The nanobody covered a patch of helix, loop and strand on its target, a bacterial SDR family NAD(P)-dependent oxidoreductase. The ends of two helices presented charged side chains and a tyrosine, along with backbone groups available for hydrogen bonding.

Target sequence: MDLGLKNKIAVITGGSIGIGYAVAQAFAREGVHLALCARGEERVREVAQTISREYGVKAVGVRADVSKAEDINNFVKEIEKEFGEIDILVNNAGTGSAEKIGSLSNSVGEEKRKQI

Starting nanobody sequence: QVQLVESGGGVVQAGGSLRLSCAASGSSFTIFAMAWYRQAPGNVRRLVAAINTNSGFTNYEDSVRGRFTISRDNAENTVSLQMNSLKPEDTAIYYCNVRRVDGGSLPDSESWGQGTQVTVSS

Co-folded model of the target and the binder:
Amino acid sequence: MDLGLKNKIAVITGGSIGIGYAVAQAFAREGVHLALCARGEERVREVAQTISREYGVKAVGVRADVSKAEDINNFVKEIEKEFGEIDILVNNAGTGSAEKIGSLSNSVGEEKRKQI
Amino acid sequence: QVQLVESGGGVVQAGGSLRLSCAASGSSFTIFAMAWYRQAPGNVRRLVAAINTNSGFTNYEDSVRGRFTISRDNAENTVSLQMNSLKPEDTAIYYCNVRRVDGGSLPDSESWGQGTQVTVSS
């Protein structure tokens, strides 16, 4: 089934382990490009590189503690630099960061996929 | 249950071209990514190029960008690697890799070809 997700841009907070990682993999299968954040810098960068390599998508990993506004601001800057606007936000880490990240949303034709 | 058949390797002079091909066969699976890796003597196997079968997006190792082109044929479940402007440092065993979902469930599975030698003489 074609879900119409190919080449969309998804941001996943807490995407280096657990459910966040599983969601990242599911999106990557569909050809969705990813920006991931997590507190462990080496792990989130390695995960992004692995997904990019294994699924043939663009994936970037950025260290961020989503409870810290400065980290979220930096993450938003990196997303904007790498992708511009985003299509999908999965706020897996469960903080109030979604508003700032969501400001990068494309206002036309946006599609969203709930966390599995 | 997935069989991968690689072809197209060989010996070529620097500046030359080769086209590698890998056909995937079997049933009860959906391939979502195909790739070529290479392994030079004494080194780890490293990605050369990958393609997502849904989006067609491609990734390349920096050293091959602009010289190599990965492509797929959906009807034949085939991935190819066109290698132009070959250099001696491209000498390696090239491996086909596919990633697939068997029956639609996680985790994903991967399969590797047996490898095909590419030798670039100066």
């Amino acid at each position: 089934m074609d879900l119409g997700l190919k080449n969309k841009i998804a941001v996943i907070t807490g995407g280096s382990i657990g459910i966040g990682y599983a969601v990242a993999q599911a999106f990557a299968r569909e050809g969705v490009h990813l920006a991931l954040c997590a507190r462990g810098e080496e792990r989130v960068r390695e995960v992004a590189q692995t997904i990019s390599r294994e699924y043939g998508v663009k994936a970037v990993g950025v260290r961020a503690d989503v409870s810290k506004a400065e980290d979220i601001n930096n993450f938003v800057k990196e997303i904007e630099k790498e992708f511009g606007e985003i299509d999908i936000l999965v706020n897996n880490a469960g903080t109030g960061s979604a508003e700032k990240i969501g400001s990068l949303s494309n206002s036309v034709g946006e599609e969203k996929r709930k966390q599995i | 249950q997935v069989q991968l058949v690689e072809s197209g390797g060989g010996v070529v002079q620097a500046g030359g071209s080769l086209r590698l091909s890998c056909a995937a066969s079997g049933s009860s699976f959906t391939i979502f990514a195909m790739a070529w890796y290479r392994q030079a003597p004494g080194n780890v196997r490293r990605l050369v190029a990958a393609i997502n079968t849904n989006s067609g997006f491609t990734n390349y190792e920096d050293s091959v960008r602009g010289r190599f082109t990965i492509s797929r044929d959906n009807a034949e479940n085939t991935v190819s690697l066109q290698m132009n402007s070959l250099k001696p440092e491209d000498t390696a065993i090239y491996y086909c890799n596919v990633r697939r979902v068997d029956g639609g469930s996680l985790p994903d599975s991967e399969s590797w070809g047996q490898g095909t030698q590419v030798t670039v003489s100066s």

Every structure and every effect on binding described here was predicted by computation, not measured. Residues are numbered sequentially along each chain, not by an antibody scheme.

In the starting design, CDR1 placed Phe32 against target Arg29 and Tyr55, and Ala33 against that same tyrosine. In CDR2, Asn52, Asn54 and Asn59 hydrogen-bonded to the target's backbone, while Ser55 and Phe57 added packing. CDR3 formed salt bridges from Arg99 to target Glu54 and from Asp108 to target Arg29, and framework Tyr37 and Leu47 rested on target Arg53. Each trial mutated the template, meaning the best design so far, which at first was this one.

## Trial 1: positions 54 and 99

Mutating asparagine 54 to tyrosine and arginine 99 to leucine made the modelled interaction much weaker. Asn54 had hydrogen-bonded to the backbone of target Arg29 and touched target Glu30, while Arg99 had paired with target Glu54. Leucine cannot form that salt bridge, but the variant could not be placed reliably on the target, and the two mutations' effects could not be separated.

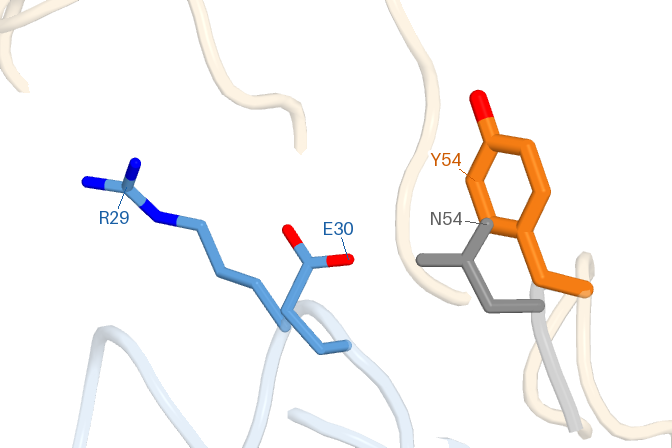
Asparagine 54 to tyrosine near target Arg29 and Glu30, overlaid on the template's pose, with the old side chain gray, the new one orange and target residues blue. Here and below, any dashes link polar atoms that lie close in one sampled model; the discussion ignores those that don't recur across predictions.

## Trial 2: position 55

Serine 55 to isoleucine weakened the predicted interaction. The serine had sat against Gly31 in a target loop, and the variant's binding position was uncertain. A branched hydrocarbon may be hard to fit so near the target's backbone.

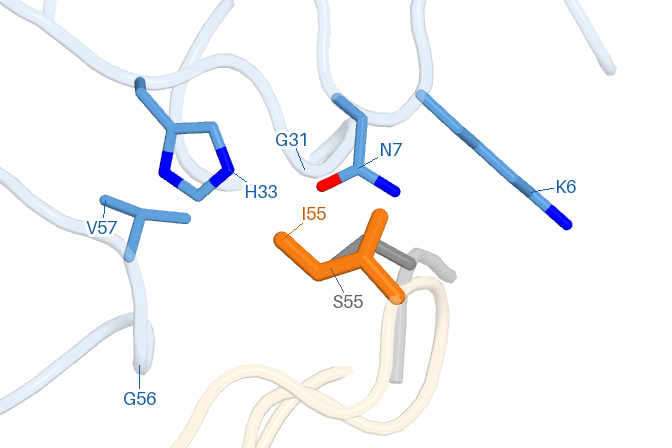
Serine 55 to isoleucine, with target residues including Lys6, Asn7 and Gly31.

## Trial 3: position 108

With aspartate 108 to glutamate, the modelled interaction became stronger. Like the aspartate, Glu108 lay against target Arg29 and Tyr55, forming a salt bridge with the first and a hydrogen bond with the second. Binder Val101 lost its contact with Arg29. No new contact explained the gain, although the extra methylene may have let the carboxylate reach its partners more comfortably. Glu108 entered the template.

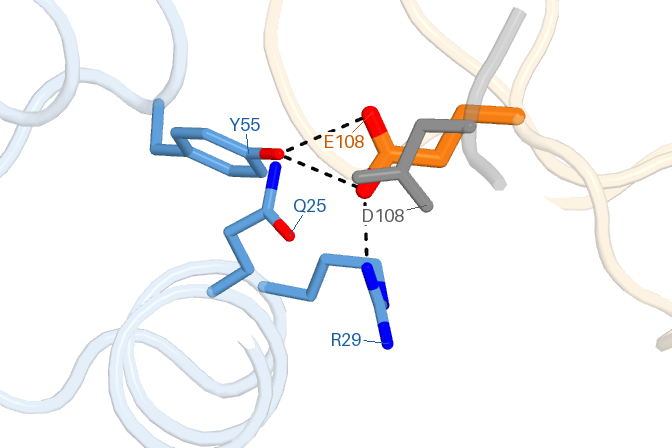
Aspartate 108 to glutamate beside target Gln25, Arg29 and Tyr55.

## Trial 4: position 55

Serine 55 to histidine left the computed interaction far weaker. In the current template, Ser55 touched target Gly31 and used its own backbone to hydrogen-bond to target Asn7. No dependable arrangement emerged for the variant. Histidine and isoleucine differ chemically but are both larger than serine, which suggested limited room.

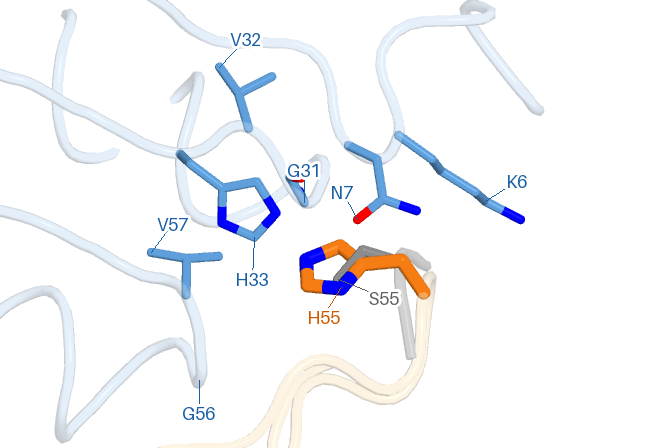
Serine 55 to histidine among target residues including Asn7, Gly31 and His33.

## Trial 5: positions 33 and 99

Alanine 33 to tyrosine, combined with arginine 99 to asparagine, greatly weakened the modelled interaction. The pair put a large ring where a methyl group had met target Tyr55 and removed the charge facing target Glu54. Either could have been harmful, and the predicted complex was too uncertain to show new contacts.

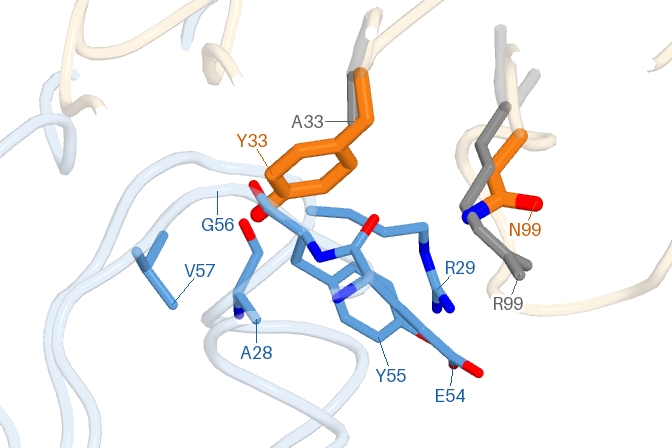
Alanine 33 to tyrosine and arginine 99 to asparagine, overlaid on the template's pose, with target residues including Glu54 and Tyr55.

## Trial 6: position 99

On its own, arginine 99 to asparagine made the predicted interaction much weaker. Arginine's long side chain had both lain against target Glu54 and formed a salt bridge with it. With short, neutral asparagine, the nanobody had no well-defined placement. The reach and positive charge probably mattered, and the leucine of trial 1 had lacked them too.

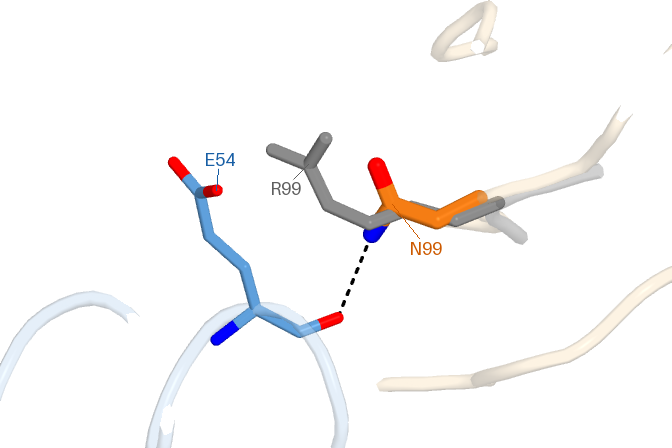
Arginine 99 to asparagine, shown with target Glu54.

## Trial 7: position 53

After threonine 53 to valine, the modelled interaction was essentially unchanged. Neither residue made a lasting contact with the target, and exchanging a hydroxyl for a methyl preserves the side chain's branched shape. The template kept Thr53.

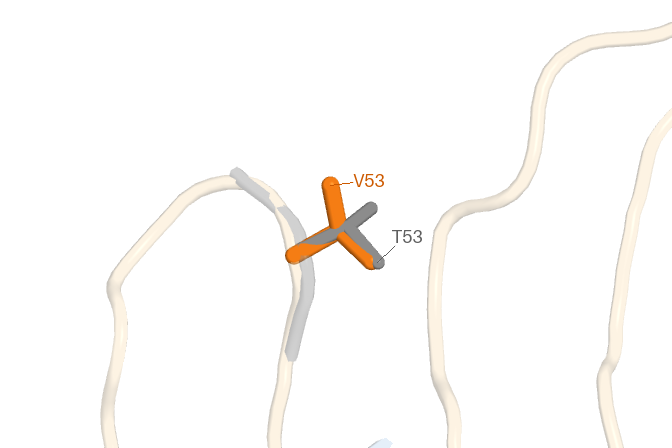
Threonine 53 to valine, with no target residue near enough to draw.

## Trial 8: position 32

Phenylalanine 32 to leucine sharply weakened the computed interaction. The ring had rested on target Arg29 and Tyr55, and a flat aromatic face suits both a guanidinium group and another ring. Leucine's contacts could not be established, but hydrophobicity alone appeared insufficient here.

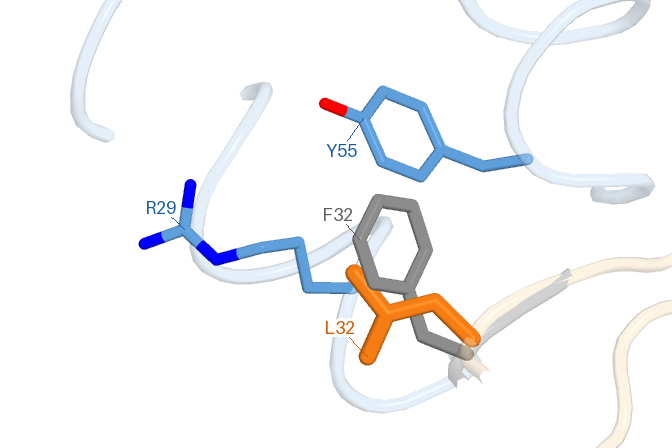
Phenylalanine 32 to leucine beside target Arg29 and Tyr55.

## Trial 9: position 33

Alanine 33 to tyrosine, this time alone, gave a much weaker modelled interaction. Alanine's methyl group already reached target Tyr55, so a phenol ring probably had nowhere to go, and no convincing complex formed in the prediction. Each mutation of trial 5 had now caused a large loss by itself.

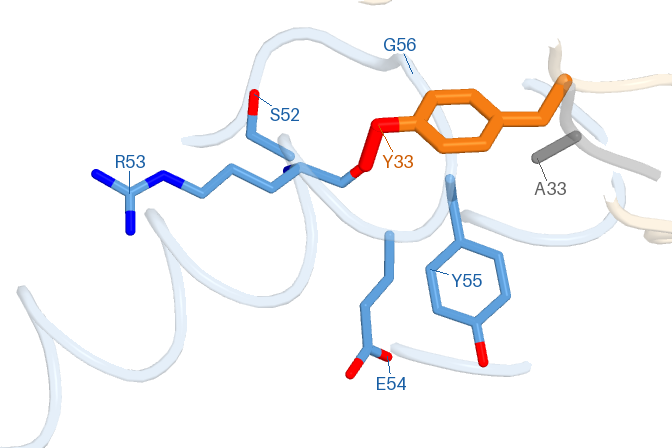
Alanine 33 to tyrosine, with the target segment from Ser52 to Gly56.

## Trial 10: positions 53 and 54

Threonine 53 to valine together with asparagine 54 to lysine strengthened the modelled interaction. Lys54 gave up the asparagine's hydrogen bond to the backbone of target Arg29 and made one to the backbone of target Met1. It stayed against target Glu30 and added a salt bridge to it.

Val53 still had no steady partner on the target and had made little difference alone, so the lysine was the likelier source of the gain, plausibly by matching a nearby negative charge. It was never tested without the valine, and both mutations were carried forward.

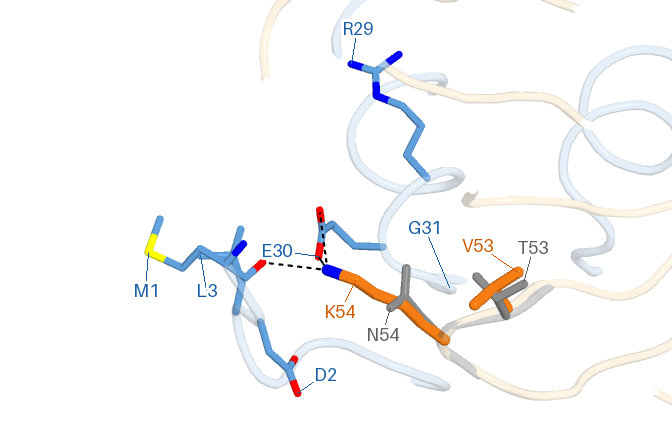
Threonine 53 to valine and asparagine 54 to lysine, with target residues including Met1, Arg29 and Glu30.

## Trial 11: position 57

With phenylalanine 57 to isoleucine, the predicted interaction became far weaker. Phe57 had spread across target His33, Val57 and Lys58, whereas the variant could not be positioned with confidence. A shorter, branched side chain presumably could not cover that surface as a ring did.

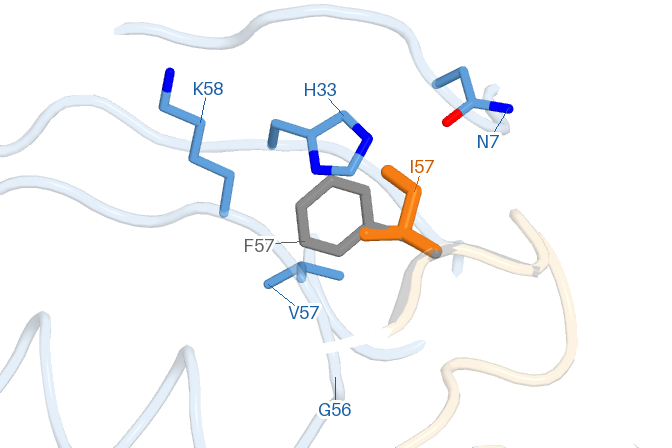
Phenylalanine 57 to isoleucine, overlaid on the template's pose, with target residues including His33, Val57 and Lys58.

## Trial 12: positions 32 and 55

Phenylalanine 32 to leucine and serine 55 to glycine together made the modelled interaction much weaker. Phe32 had touched target Arg29 and Tyr55, and Ser55 target Gly31, but the new contacts were unresolved. Because Leu32 alone had already caused a large loss, this result revealed little about the glycine.

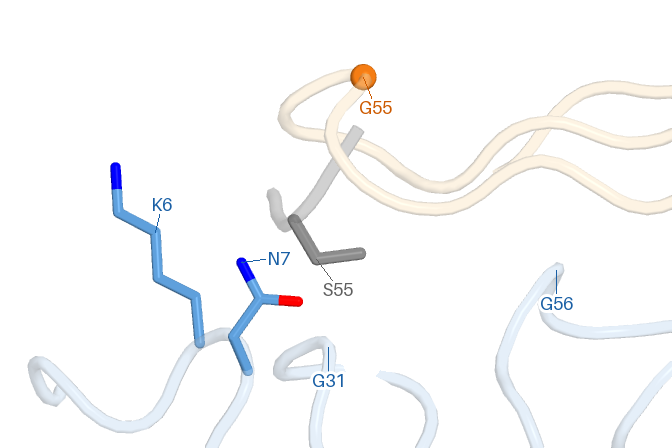
Serine 55 to glycine, overlaid on the template's pose, near target Lys6, Asn7, Gly31 and Gly56.

## Trial 13: position 33

Alanine 33 to tryptophan severely weakened the computed interaction. An indole replaced the methyl group that had met target Tyr55, and the prediction settled on no clear binding mode. As with tyrosine at this position, crowding was the likely cause.

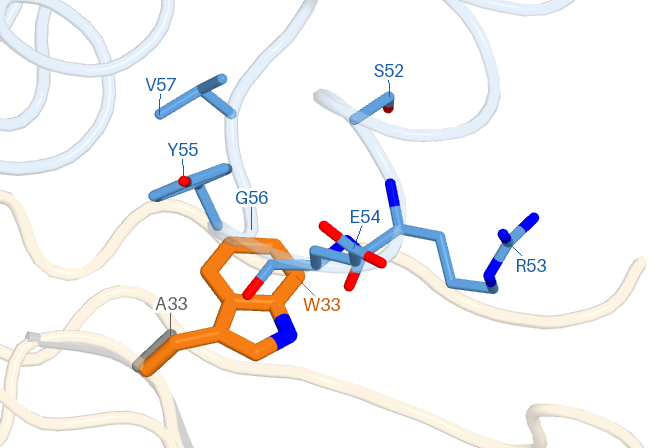
Alanine 33 to tryptophan, overlaid on the template's pose, beside target Ser52 through Val57.

## Trial 14: position 57

Changing phenylalanine 57 to tryptophan produced a weaker modelled interaction. Trp57 kept the contacts with target His33, Val57 and Lys58 and added target Gly56. However, binder Asn59 lost its hydrogen bonds to the backbone of target Ser52 and Val57. The larger ring seemed to gain packing at its neighbour's expense, an example of why contacts beyond the mutated residue deserve checking.

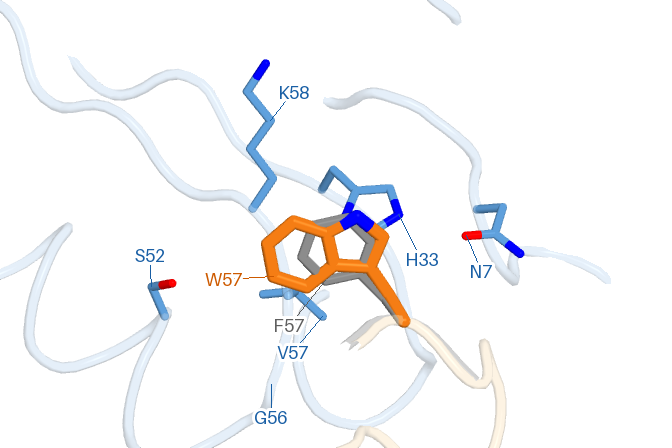
Phenylalanine 57 to tryptophan, with target residues including His33, Ser52, Gly56, Val57 and Lys58.

## Trial 15: positions 54 and 57

When lysine 54 to phenylalanine was paired with phenylalanine 57 to methionine, the predicted interaction grew much weaker. One mutation removed the charge that paired with target Glu30, and the other removed the ring lying on target His33, Val57 and Lys58. The variant's placement was unreliable, and the loss could not be assigned to either mutation.

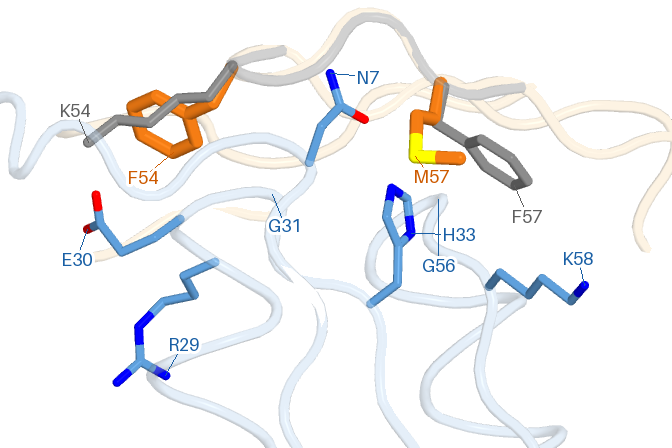
Lysine 54 to phenylalanine and phenylalanine 57 to methionine, overlaid on the template's pose, with target residues including Glu30, His33 and Lys58.

## Trial 16: position 54

Lysine 54 to histidine weakened the modelled interaction. His54 still touched target Glu30, but the salt bridge was gone, as was the hydrogen bond to the backbone of target Met1. Histidine is shorter and mostly uncharged at neutral pH, which supported the idea that lysine contributed through reach and charge.

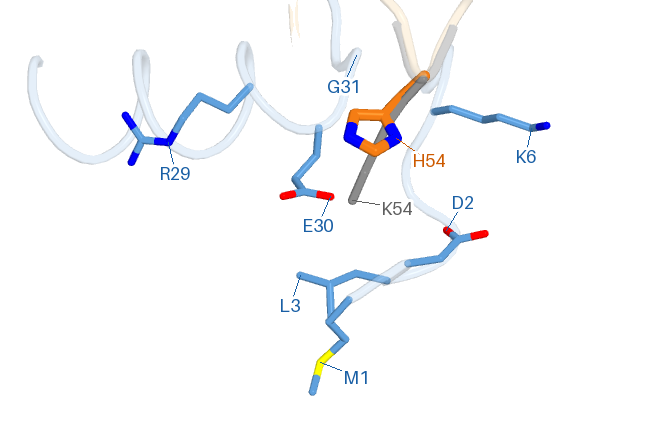
Lysine 54 to histidine near target residues including Met1 and Glu30.

## Trial 17: position 100

Arginine 100 to tyrosine made the computed interaction stronger. Neither side chain at this CDR3 position consistently touched the target, so the contacts did not explain the result. An indirect effect on the loop bearing Arg99 and Glu108 was possible but not demonstrated. Tyr100 joined the template.

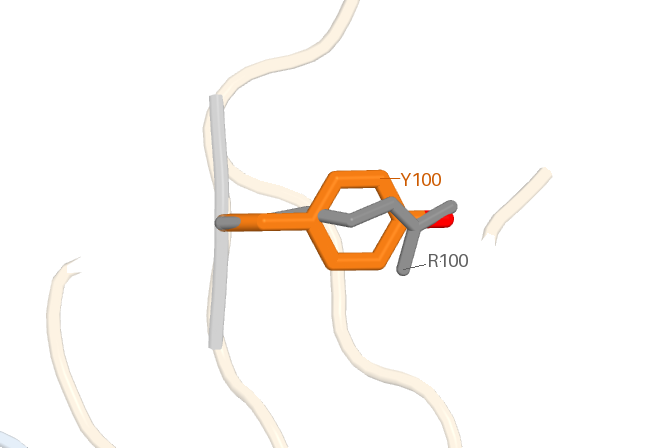
Arginine 100 to tyrosine, with no target residue close enough to show.

## Trial 18: position 57

Phenylalanine 57 to tyrosine left the modelled interaction about as strong as before. Tyr57 covered the same target residues, His33, Val57 and Lys58, suggesting that the six-membered ring did the work and the hydroxyl was merely tolerated. The template retained Phe57.

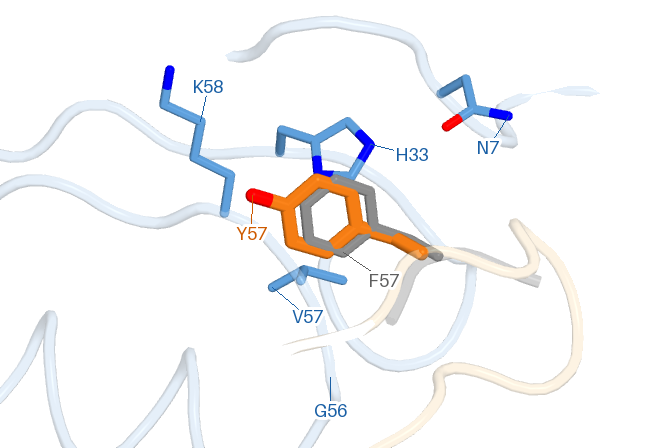
Phenylalanine 57 to tyrosine, with target residues including His33, Val57 and Lys58.

## The final design and what the predictions favored

The best design came from trial 17 and carried threonine 53 to valine, asparagine 54 to lysine, arginine 100 to tyrosine and aspartate 108 to glutamate. Its modelled interaction was much stronger than the starting design's, and its interface was predicted with confidence.

Final nanobody sequence: QVQLVESGGGVVQAGGSLRLSCAASGSSFTIFAMAWYRQAPGNVRRLVAAINVKSGFTNYEDSVRGRFTISRDNAENTVSLQMNSLKPEDTAIYYCNVRYVDGGSLPESESWGQGTQVTVSS

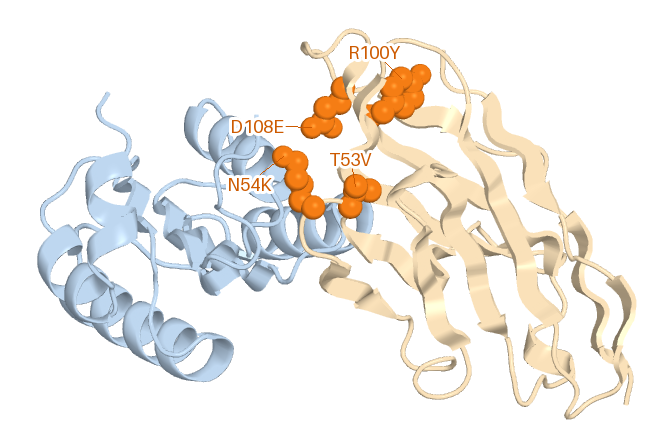
The whole final complex, with the target pale blue, the binder pale orange and the side chains that differ from the start as orange spheres.

The predictions favored long side chains that complemented the target's charges: binder Lys54 for target Glu30, binder Arg99 for target Glu54, and binder Glu108 for target Arg29. These salt bridges all appeared in the final model, although Lys54's hydrogen bond to target Met1 did not. Six-membered aromatic rings were also favored, with binder Phe32 against target Arg29 and Tyr55, and phenylalanine or tyrosine at binder position 57. Binder Asn52 and Asn59 held the target's backbone and Leu47 met target Arg53, though none of the three was varied. Tyr100 was preferred without any steady contact.

The predictions argued against removing the positive charge at binder positions 54 or 99, replacing the rings at 32 or 57 with aliphatic chains, or enlarging 57 to tryptophan. At binder positions 33 and 55, they favored the small alanine and serine over every bulkier side chain tried.